Client: This site mixes exposed greasy side chains with lysines and an arginine. How can a nanobody cover the grease while accommodating the charges?

Consultant: It needs nonpolar surface with hydrogen-bonding partners close by. The target is the protein component of ribonuclease P from a Flavobacteriaceae bacterium. All structures and binding outcomes here come from computation rather than measurement.

Client: The target sequence is: MIALHKLKKKSSFDNLFKLGKRFNNDHFSVITLKNNDGNSFYYAVIVSKKNIPLAVNRNKIKRRMRQAVIELYSKFDVSHSSNLFIYNSKETLEFKEIQKKISLLFKKL

The starting nanobody is: QVKLEESGGGSVQAGGSLRLSCAASGHTSGVYAMGWFRQVPGKEREGVARILTGVDYTWYADSVRDRFTISQDNAKNTVYLQMNSLKLEDTAIYYCTLDRNLNLYSASPDAVWGQGTQVTVSS

The predicted pose of the binder on its target:
């Protein structure tokens, strides 16, 4: 099973934005780049201040997104990759809906 | 549906400063790449600086790093390019772009382009 790590390096984010492939649904996007970093599934989550102005709500959404990635990552046959999950809704979605929508993105990875 | 309204530009002596503005209207929710490409007649278009809307992530071409600063006002859907220490080689037509593809280095086929703003630097 491939290890799970948070994406942290600026150069790794630069490569994602240069070379990555984007998949979308109605509330979420993911940018993915295979073999960007070591032998792991790397992930990060972002929530735009434009969509969710209050930091307390952004932090809540980020925690829910991270938990969903942790739970779903072990259920799919993922590859060595860097993955950026993006929240595109103005609503503060509940965990079940976040998990469902992120699972649809995992099917495309 | 998305429109870009550009302002700023003009003529300045070498070492001077200019500020470009680009306001987006229409369907602008979500995270986009916004910023500028520039073109000197007879040469290939090149990226200058781009930013992800709603997040603090920027990219600069090496030729402008530390002289130009891109910033955003999310409430106005506007990005700004502060151009300091201008050089003769900065003379070009500057095009604002908005792109749903978050590649900061190149524009996608679906990118929205502004009309272009002339920047002229003289000695």
């Amino acid at each position: 099973m491939i290890a799970l790590h948070k994406l942290k390096k600026k150069s790794s984010f630069d490569n994602l934005f240069k070379l990555g492939k984007r998949f979308n649904n109605d509330h979420f996007s993911v940018i993915t780049l295979k073999n960007n970093d070591g032998n792991s599934f790397y992930y990060a989550v972002i929530v735009s201040k434009k969509n969710i102005p209050l930091a307390v709500n952004r932090n809540k959404i980020k925690r829910r997104m991270r938990q969903a990635v942790i739970e779903l990552y072990s259920k799919f046959d993922v590859s060595h990759s860097s993955n950026l999950f993006i929240y595109n809704s103005k609503e503060t979605l509940e965990f079940k809906e976040i998990q469902k929508k992120i699972s649809l993105l995992f099917k495309k990875l | 549906q998305v429109k870009l309204e550009e302002s700023g530009g003009g003529s300045v002596q070498a070492g001077g400063s200019l500020r470009l503005s680009c306001a987006a209207s229409g369907h602008t929710s979500g995270v986009y790449a916004m910023g500028w490409f520039r073109q000197v007649p007879g040469k290939e278009r090149e990226g200058v600086a781009r930013i992800l809307t709603g997040v603090d992530y920027t990219w600069y071409a090496d030729s402008v790093r530390d002289r130009f600063t891109i910033s955003q006002d999310n409430a106005k859907n506007t990005v700004y390019l502060q151009m300091n220490s201008l050089k003769l080689e900065d003379t070009a037509i500057y095009y604002c772009t908005l792109d749903r593809n978050l590649n900061l280095y190149s524009a996608s086929p679906d990118a929205v382009w502004g009309q272009g703003t002339q920047v002229t630097v003289s000695s």

Numbering runs sequentially along each chain, with no antibody scheme. Where does the binder sit?

Consultant: Its CDR2 loop covers the target's helical Phe13, Asp14 and Phe17 and reaches loop residue Lys49. CDR1 meets target Lys50 and Ile86, while CDR3 lies by Phe17, Lys18 and Arg22. Every swap is in the binder and is judged against the parent, the best design so far.

Client: The first round is Y105Q. What is the expected outcome?

Consultant: Likely improved binding, so it becomes the parent. In CDR3, Tyr105 packs against target Lys18, whereas glutamine only grazes Asp14. Binder Tyr57 and Thr58 gain contacts with target Lys10, although Val31 loosens from Ile86 and Asn103 loses its hydrogen bond to Lys18's backbone. The benefit may come from the binder settling differently.

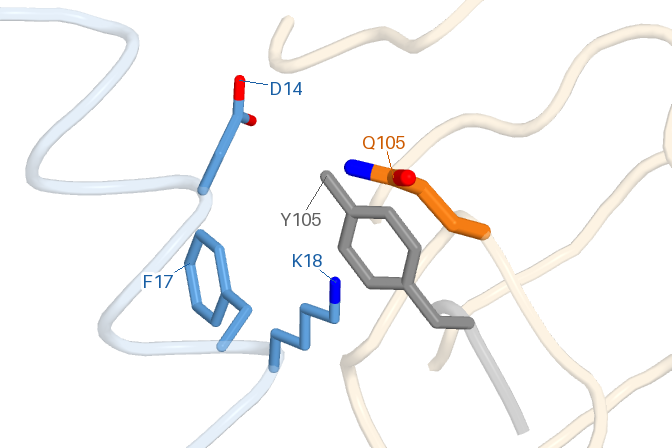
Y105Q near target Asp14, Phe17 and Lys18, with the old side chain gray, the new one orange and target residues blue. Here and below, any dashes link polar atoms that lie close in one sampled model; only those that persist from model to model count as bonds in the text.

Client: Do G54Y, Y57V, L102V and N103W make a better or a worse binder?

Consultant: A far worse one, by prediction, with no reliable pose. In the parent, CDR2's Gly54 bonds backbone to backbone with target Lys49, and Tyr57 packs on Lys10, Phe13 and Phe17 while hydrogen-bonding to Asp14. CDR3's Leu102 and Asn103 rest on target Phe17 and Lys18. With so much disturbed, no single swap can be blamed.

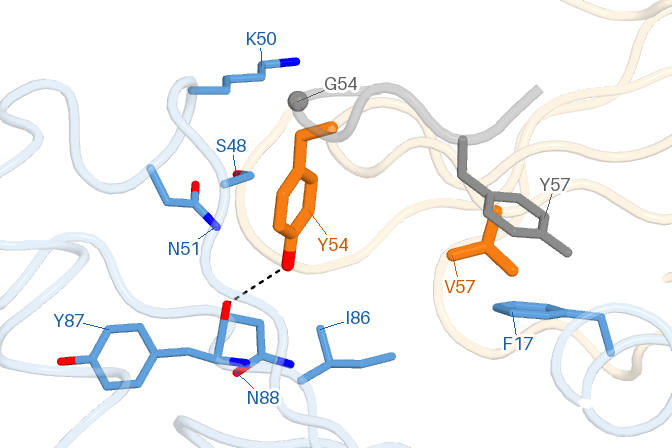
Y57V and G54Y, with target Phe17, Ser48, Lys50 and Ile86.

Client: Is L102V alone predicted to be the better binder?

Consultant: No, far worse, and its placement is uncertain. Valine is just as nonpolar in character but shorter and branched near the backbone, so it plausibly cannot reach target Phe17 as leucine does.

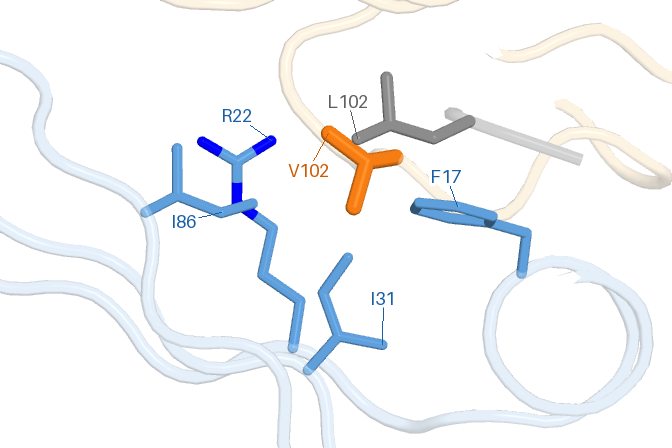
L102V, with target Phe17, Arg22, Ile31 and Ile86.

Client: Do G30V, Y32R, Y57R and R100S bring stronger binding?

Consultant: No, predicted binding weakens greatly, and no dependable pose emerges. CDR1's Gly30 and Tyr32 only brush target Lys50 in the parent, while CDR3's Arg100 makes a backbone hydrogen bond with Arg22. The new arginines may be unwelcome among the target's lysines, and Tyr57's ring is gone, but these effects can't be separated.

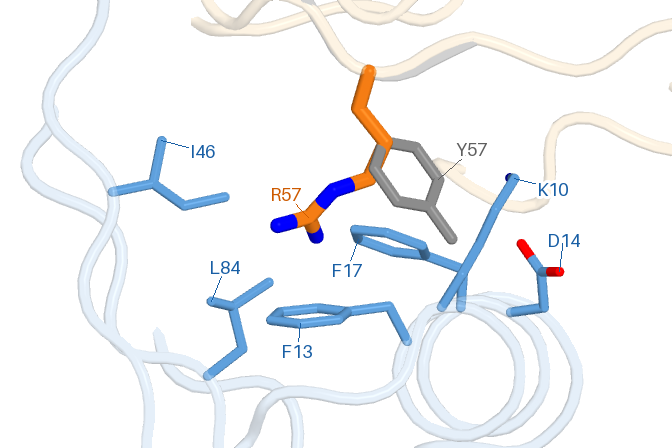
Y57R laid onto the parent's pose, near target Lys10, Phe13, Asp14 and Phe17.

Client: Suppose G30S, T53I, Y57L and N103D go in. What happens?

Consultant: Binding would probably weaken sharply; the model cannot place this variant with confidence. CDR2's Thr53 only skims target Ser48 and Lys50 in the parent. Leucine at binder position 57 stays greasy but has no hydroxyl to offer Asp14, one possible cause among several.

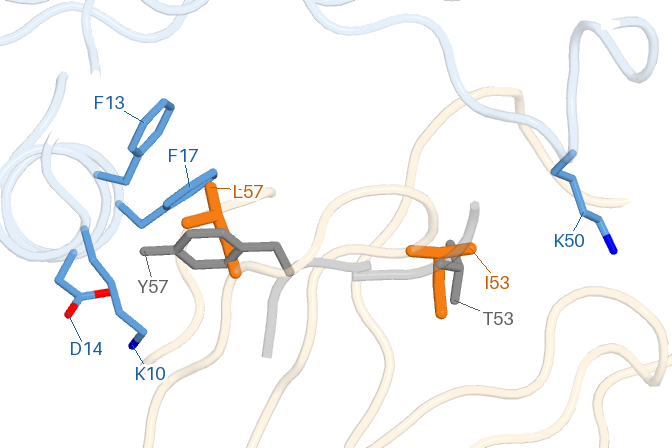
Y57L and T53I, with target Lys10, Phe13, Asp14, Phe17 and Lys50.

Client: What is expected from T53R, G54L, Y57E and T58S, all in CDR2?

Consultant: Likely severe impairment, with no trustworthy pose. Glutamate would put a negative charge beside target Asp14 and the phenylalanines, and leucine might crowd the backbone pairing with Lys49. Both explanations are inferences.

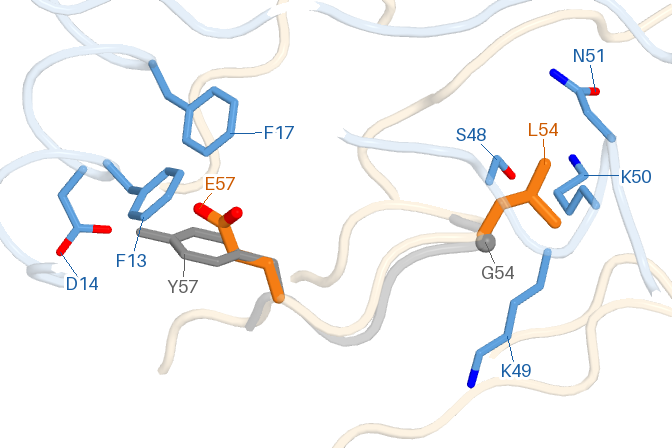
Y57E and G54L laid onto the parent's pose, near target Asp14, Phe17 and Lys49.

Client: Better or worse with G30S, T53I and A107P?

Consultant: Predicted far worse, without a settled pose. Binder Gly30 and Thr53 touch the target only lightly, and CDR3's Ala107 has no lasting contact, so the contacts don't explain it. Altered loop shapes might.

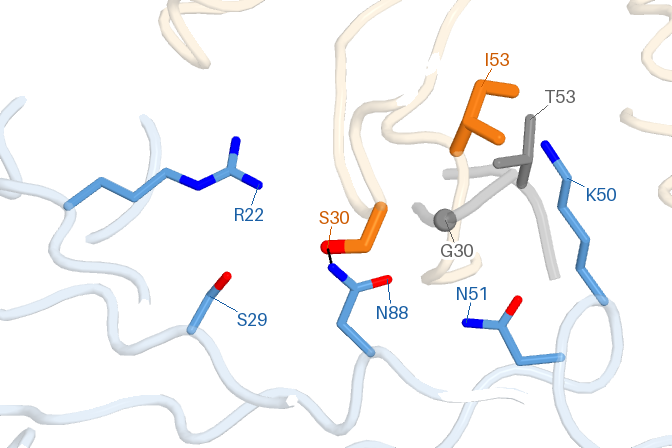
G30S and T53I, with target Arg22, Ser29, Lys50 and Asn51.

Client: Is the variant with V31L, A33V, T58S and D110G predicted to be better?

Consultant: Yes, and all these swaps carry forward. In CDR1, Val31 barely reaches target Ile86, while the longer leucine packs against it. Ser58 keeps the backbone bond to target Lys10, and positions 33 and 110 make no steady contact before or after. Binder Gly30 and Tyr32 engage Lys50 and Leu104 meets Phe17, though Asp56's salt bridge to Lys49 and Asn77's bond to Lys50 lapse. Leucine's reach is an appealing explanation, but it isn't isolated.

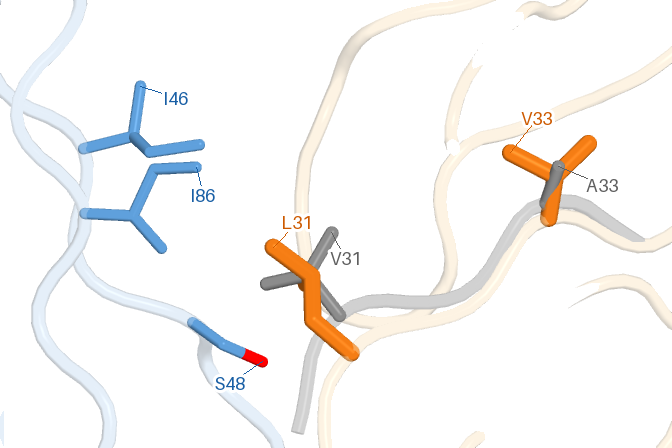
V31L and A33V, with target Ile46, Ser48 and Ile86.

Client: Do L31V, Y57M and S58A strengthen binding?

Consultant: No, it is predicted to fall steeply, leaving no credible pose. Valine shortens the side chain that meets target Ile86, and methionine cannot reproduce tyrosine's ring or its bond to Asp14. Alanine could in principle keep the backbone bond to Lys10.

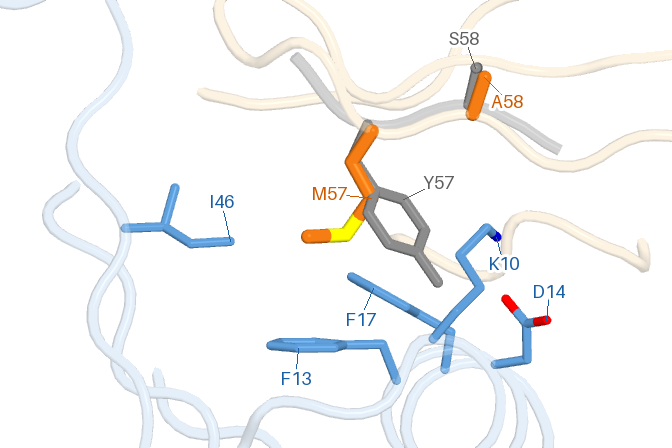
Y57M and S58A, with target Lys10, Phe13, Asp14 and Phe17.

Client: Suppose G30S goes in by itself.

Consultant: Binding would probably weaken. Gly30's backbone hydrogen-bonds to target Lys50, but serine holds no steady contact. Binder Thr28 also loses Lys50, and Val55 leaves Ser48. The Asp56 and Asn77 contacts return and Leu102 meets target Arg22, apparently without compensating. Glycine may permit a backbone shape that serine disfavors.

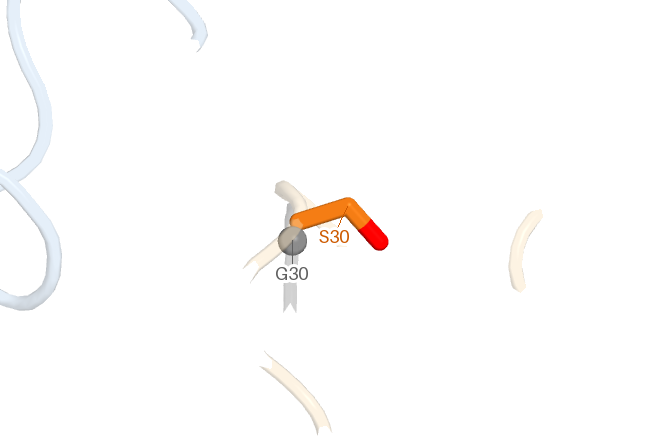
G30S, with no target residue close enough to be drawn.

Client: What is the expected outcome of T53Y, S58T and L104G?

Consultant: Likely improved, and this becomes the parent. Where threonine only skims target Lys50, Tyr53 packs against it; an aromatic face suits lysine's long chain and charged tip. Thr58 retains the backbone bond to Lys10, while Gly104 gives up leucine's contact with Phe17. Binder Leu31 adds Asn88, Asp56 regains Lys49 and Tyr57 bonds to Lys10, though Tyr32 stops packing on Lys50 and Leu102 on Phe17. The credit belongs to the set.

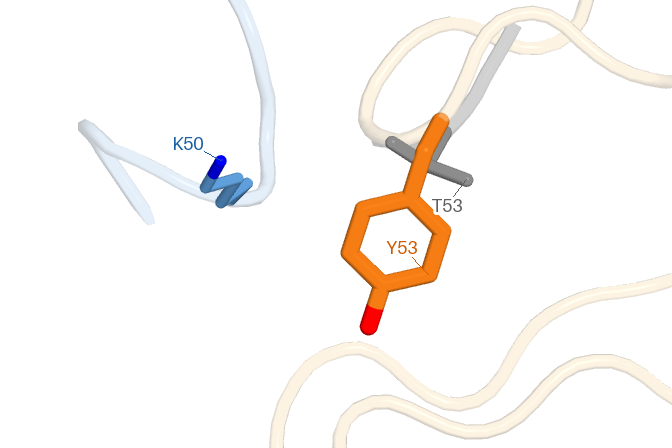
T53Y beside target Lys50.

Client: On this parent, does L102V make a better or a worse binder?

Consultant: A far worse one, as modelled. Leu102 now packs on target Arg22, whereas valine merely grazes Phe17, Arg22 and Ile31. Binder Leu31 also loses Asn88, Trp59 its hydrogen bond to Asp14, and Asn103 its packing on Lys18. Leucine's reach seems to steady the wider interface.

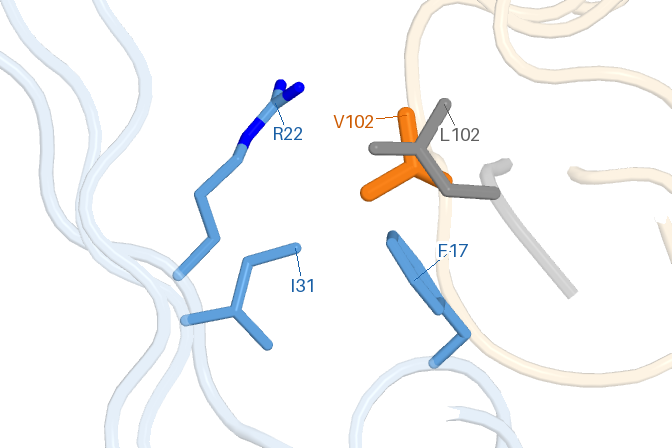
L102V, with target Phe17, Arg22 and Ile31.

Client: Is L31N predicted to be better?

Consultant: No, far worse, with no convincing pose. Leu31 packs on target Ile86 and Asn88. Asparagine is similar in size but polar, and covering isoleucine probably costs it hydrogen bonds to water without replacing them.

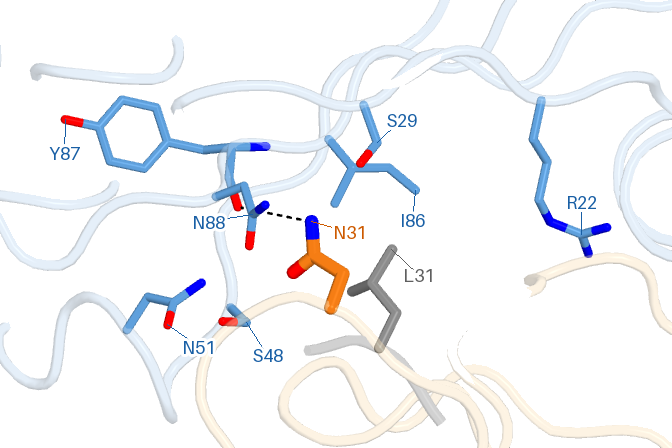
L31N, with target Ser48, Ile86, Tyr87 and Asn88.

Client: Does Y32L bring stronger binding?

Consultant: No, predicted binding weakens. Binder Tyr32 hydrogen-bonds to target Lys50, while leucine makes no lasting contact. Its nonpolar side chain offers nothing to lysine's charged tip, which probably explains the loss.

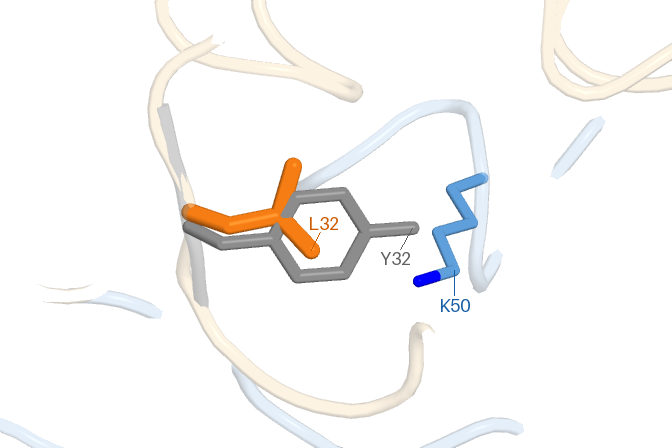
Y32L beside target Lys50.

Client: Suppose L52Y, G54R and L102I are introduced.

Consultant: Binding would probably weaken drastically, and the pose is unresolved. Tyrosine may overfill the space where CDR2's Leu52 meets target Phe17, arginine brings positive charge toward Lys49, and isoleucine changes the shape presented to Arg22. Any of these could contribute.

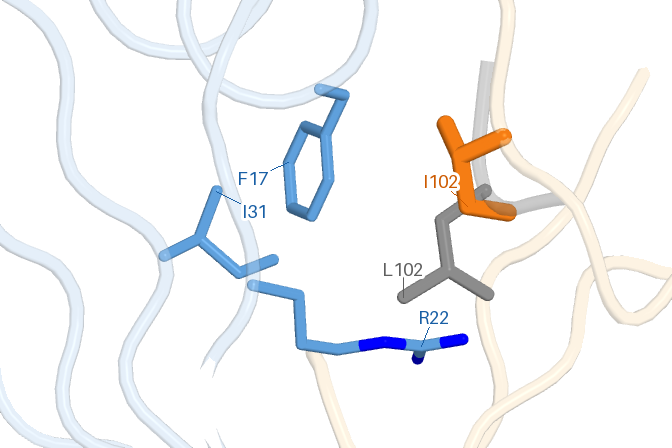
L102I laid onto the parent's pose, near target Phe17, Arg22 and Ile31.

Client: What is expected from L31R, Y53F, G54R and L102A?

Consultant: Likely heavy impairment, with no secure pose. Arginines replace the leucine on target Ile86 and the glycine paired with Lys49, adding charge to a positive surface. Phenylalanine keeps a ring for Lys50, but alanine has little reach toward Arg22. Their separate effects are unknown.

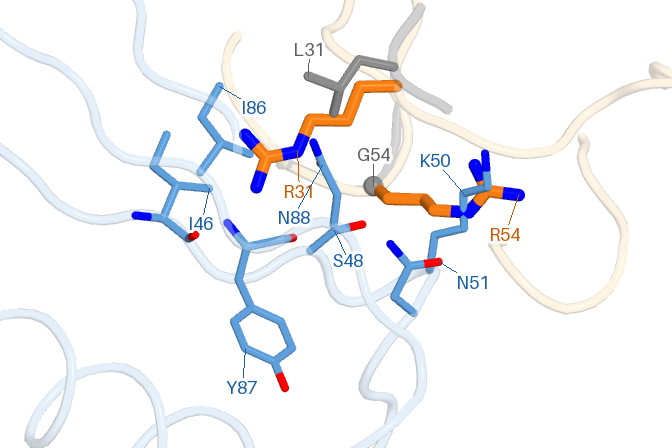
L31R and G54R laid onto the parent's pose, near target Ser48, Lys50, Ile86 and Asn88.

Client: Which design is best overall?

Consultant: The one carrying V31L, A33V, T53Y, L104G, Y105Q and D110G, with Thr58 restored. It is predicted to bind far better than the start, through a confidently modelled interface.

Its sequence is: QVKLEESGGGSVQAGGSLRLSCAASGHTSGLYVMGWFRQVPGKEREGVARILYGVDYTWYADSVRDRFTISQDNAKNTVYLQMNSLKLEDTAIYYCTLDRNLNGQSASPGAVWGQGTQVTVSS

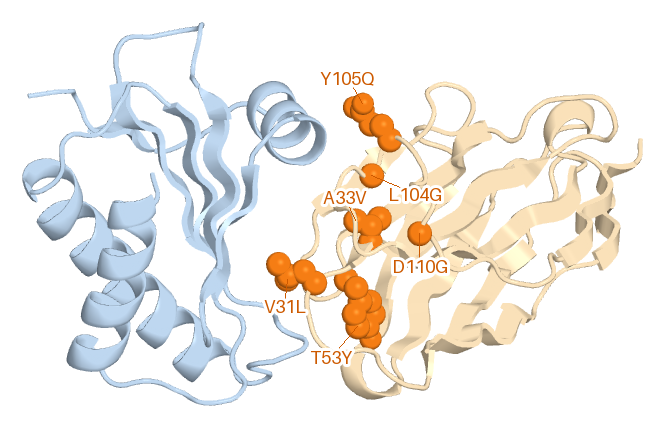
The final complex, with the target pale blue, the binder pale orange and side chains that differ from the start as orange spheres.

Client: What does this target want from a binder?

Consultant: The predictions favor nonpolar side chains with enough reach: Leu31 on target Ile86, Leu52 on Phe17, Val55 on Ile46 and Leu102 along Arg22. They favor binder Tyr57, whose ring covers Phe13 and Phe17 while it hydrogen-bonds to Lys10 and Asp14, with Trp59 alongside. The target's lysine loop suits Tyr32 and Tyr53 at Lys50, Asp56 at Lys49, and backbone bonds from Gly30 and Gly54.

In the binder, they disfavor valine at 102, asparagine at 31, serine at 30 and leucine at 32, each tested alone. Replacing Tyr57 or Gly54, or adding arginines, also looks best avoided, though that evidence comes only from combined swaps.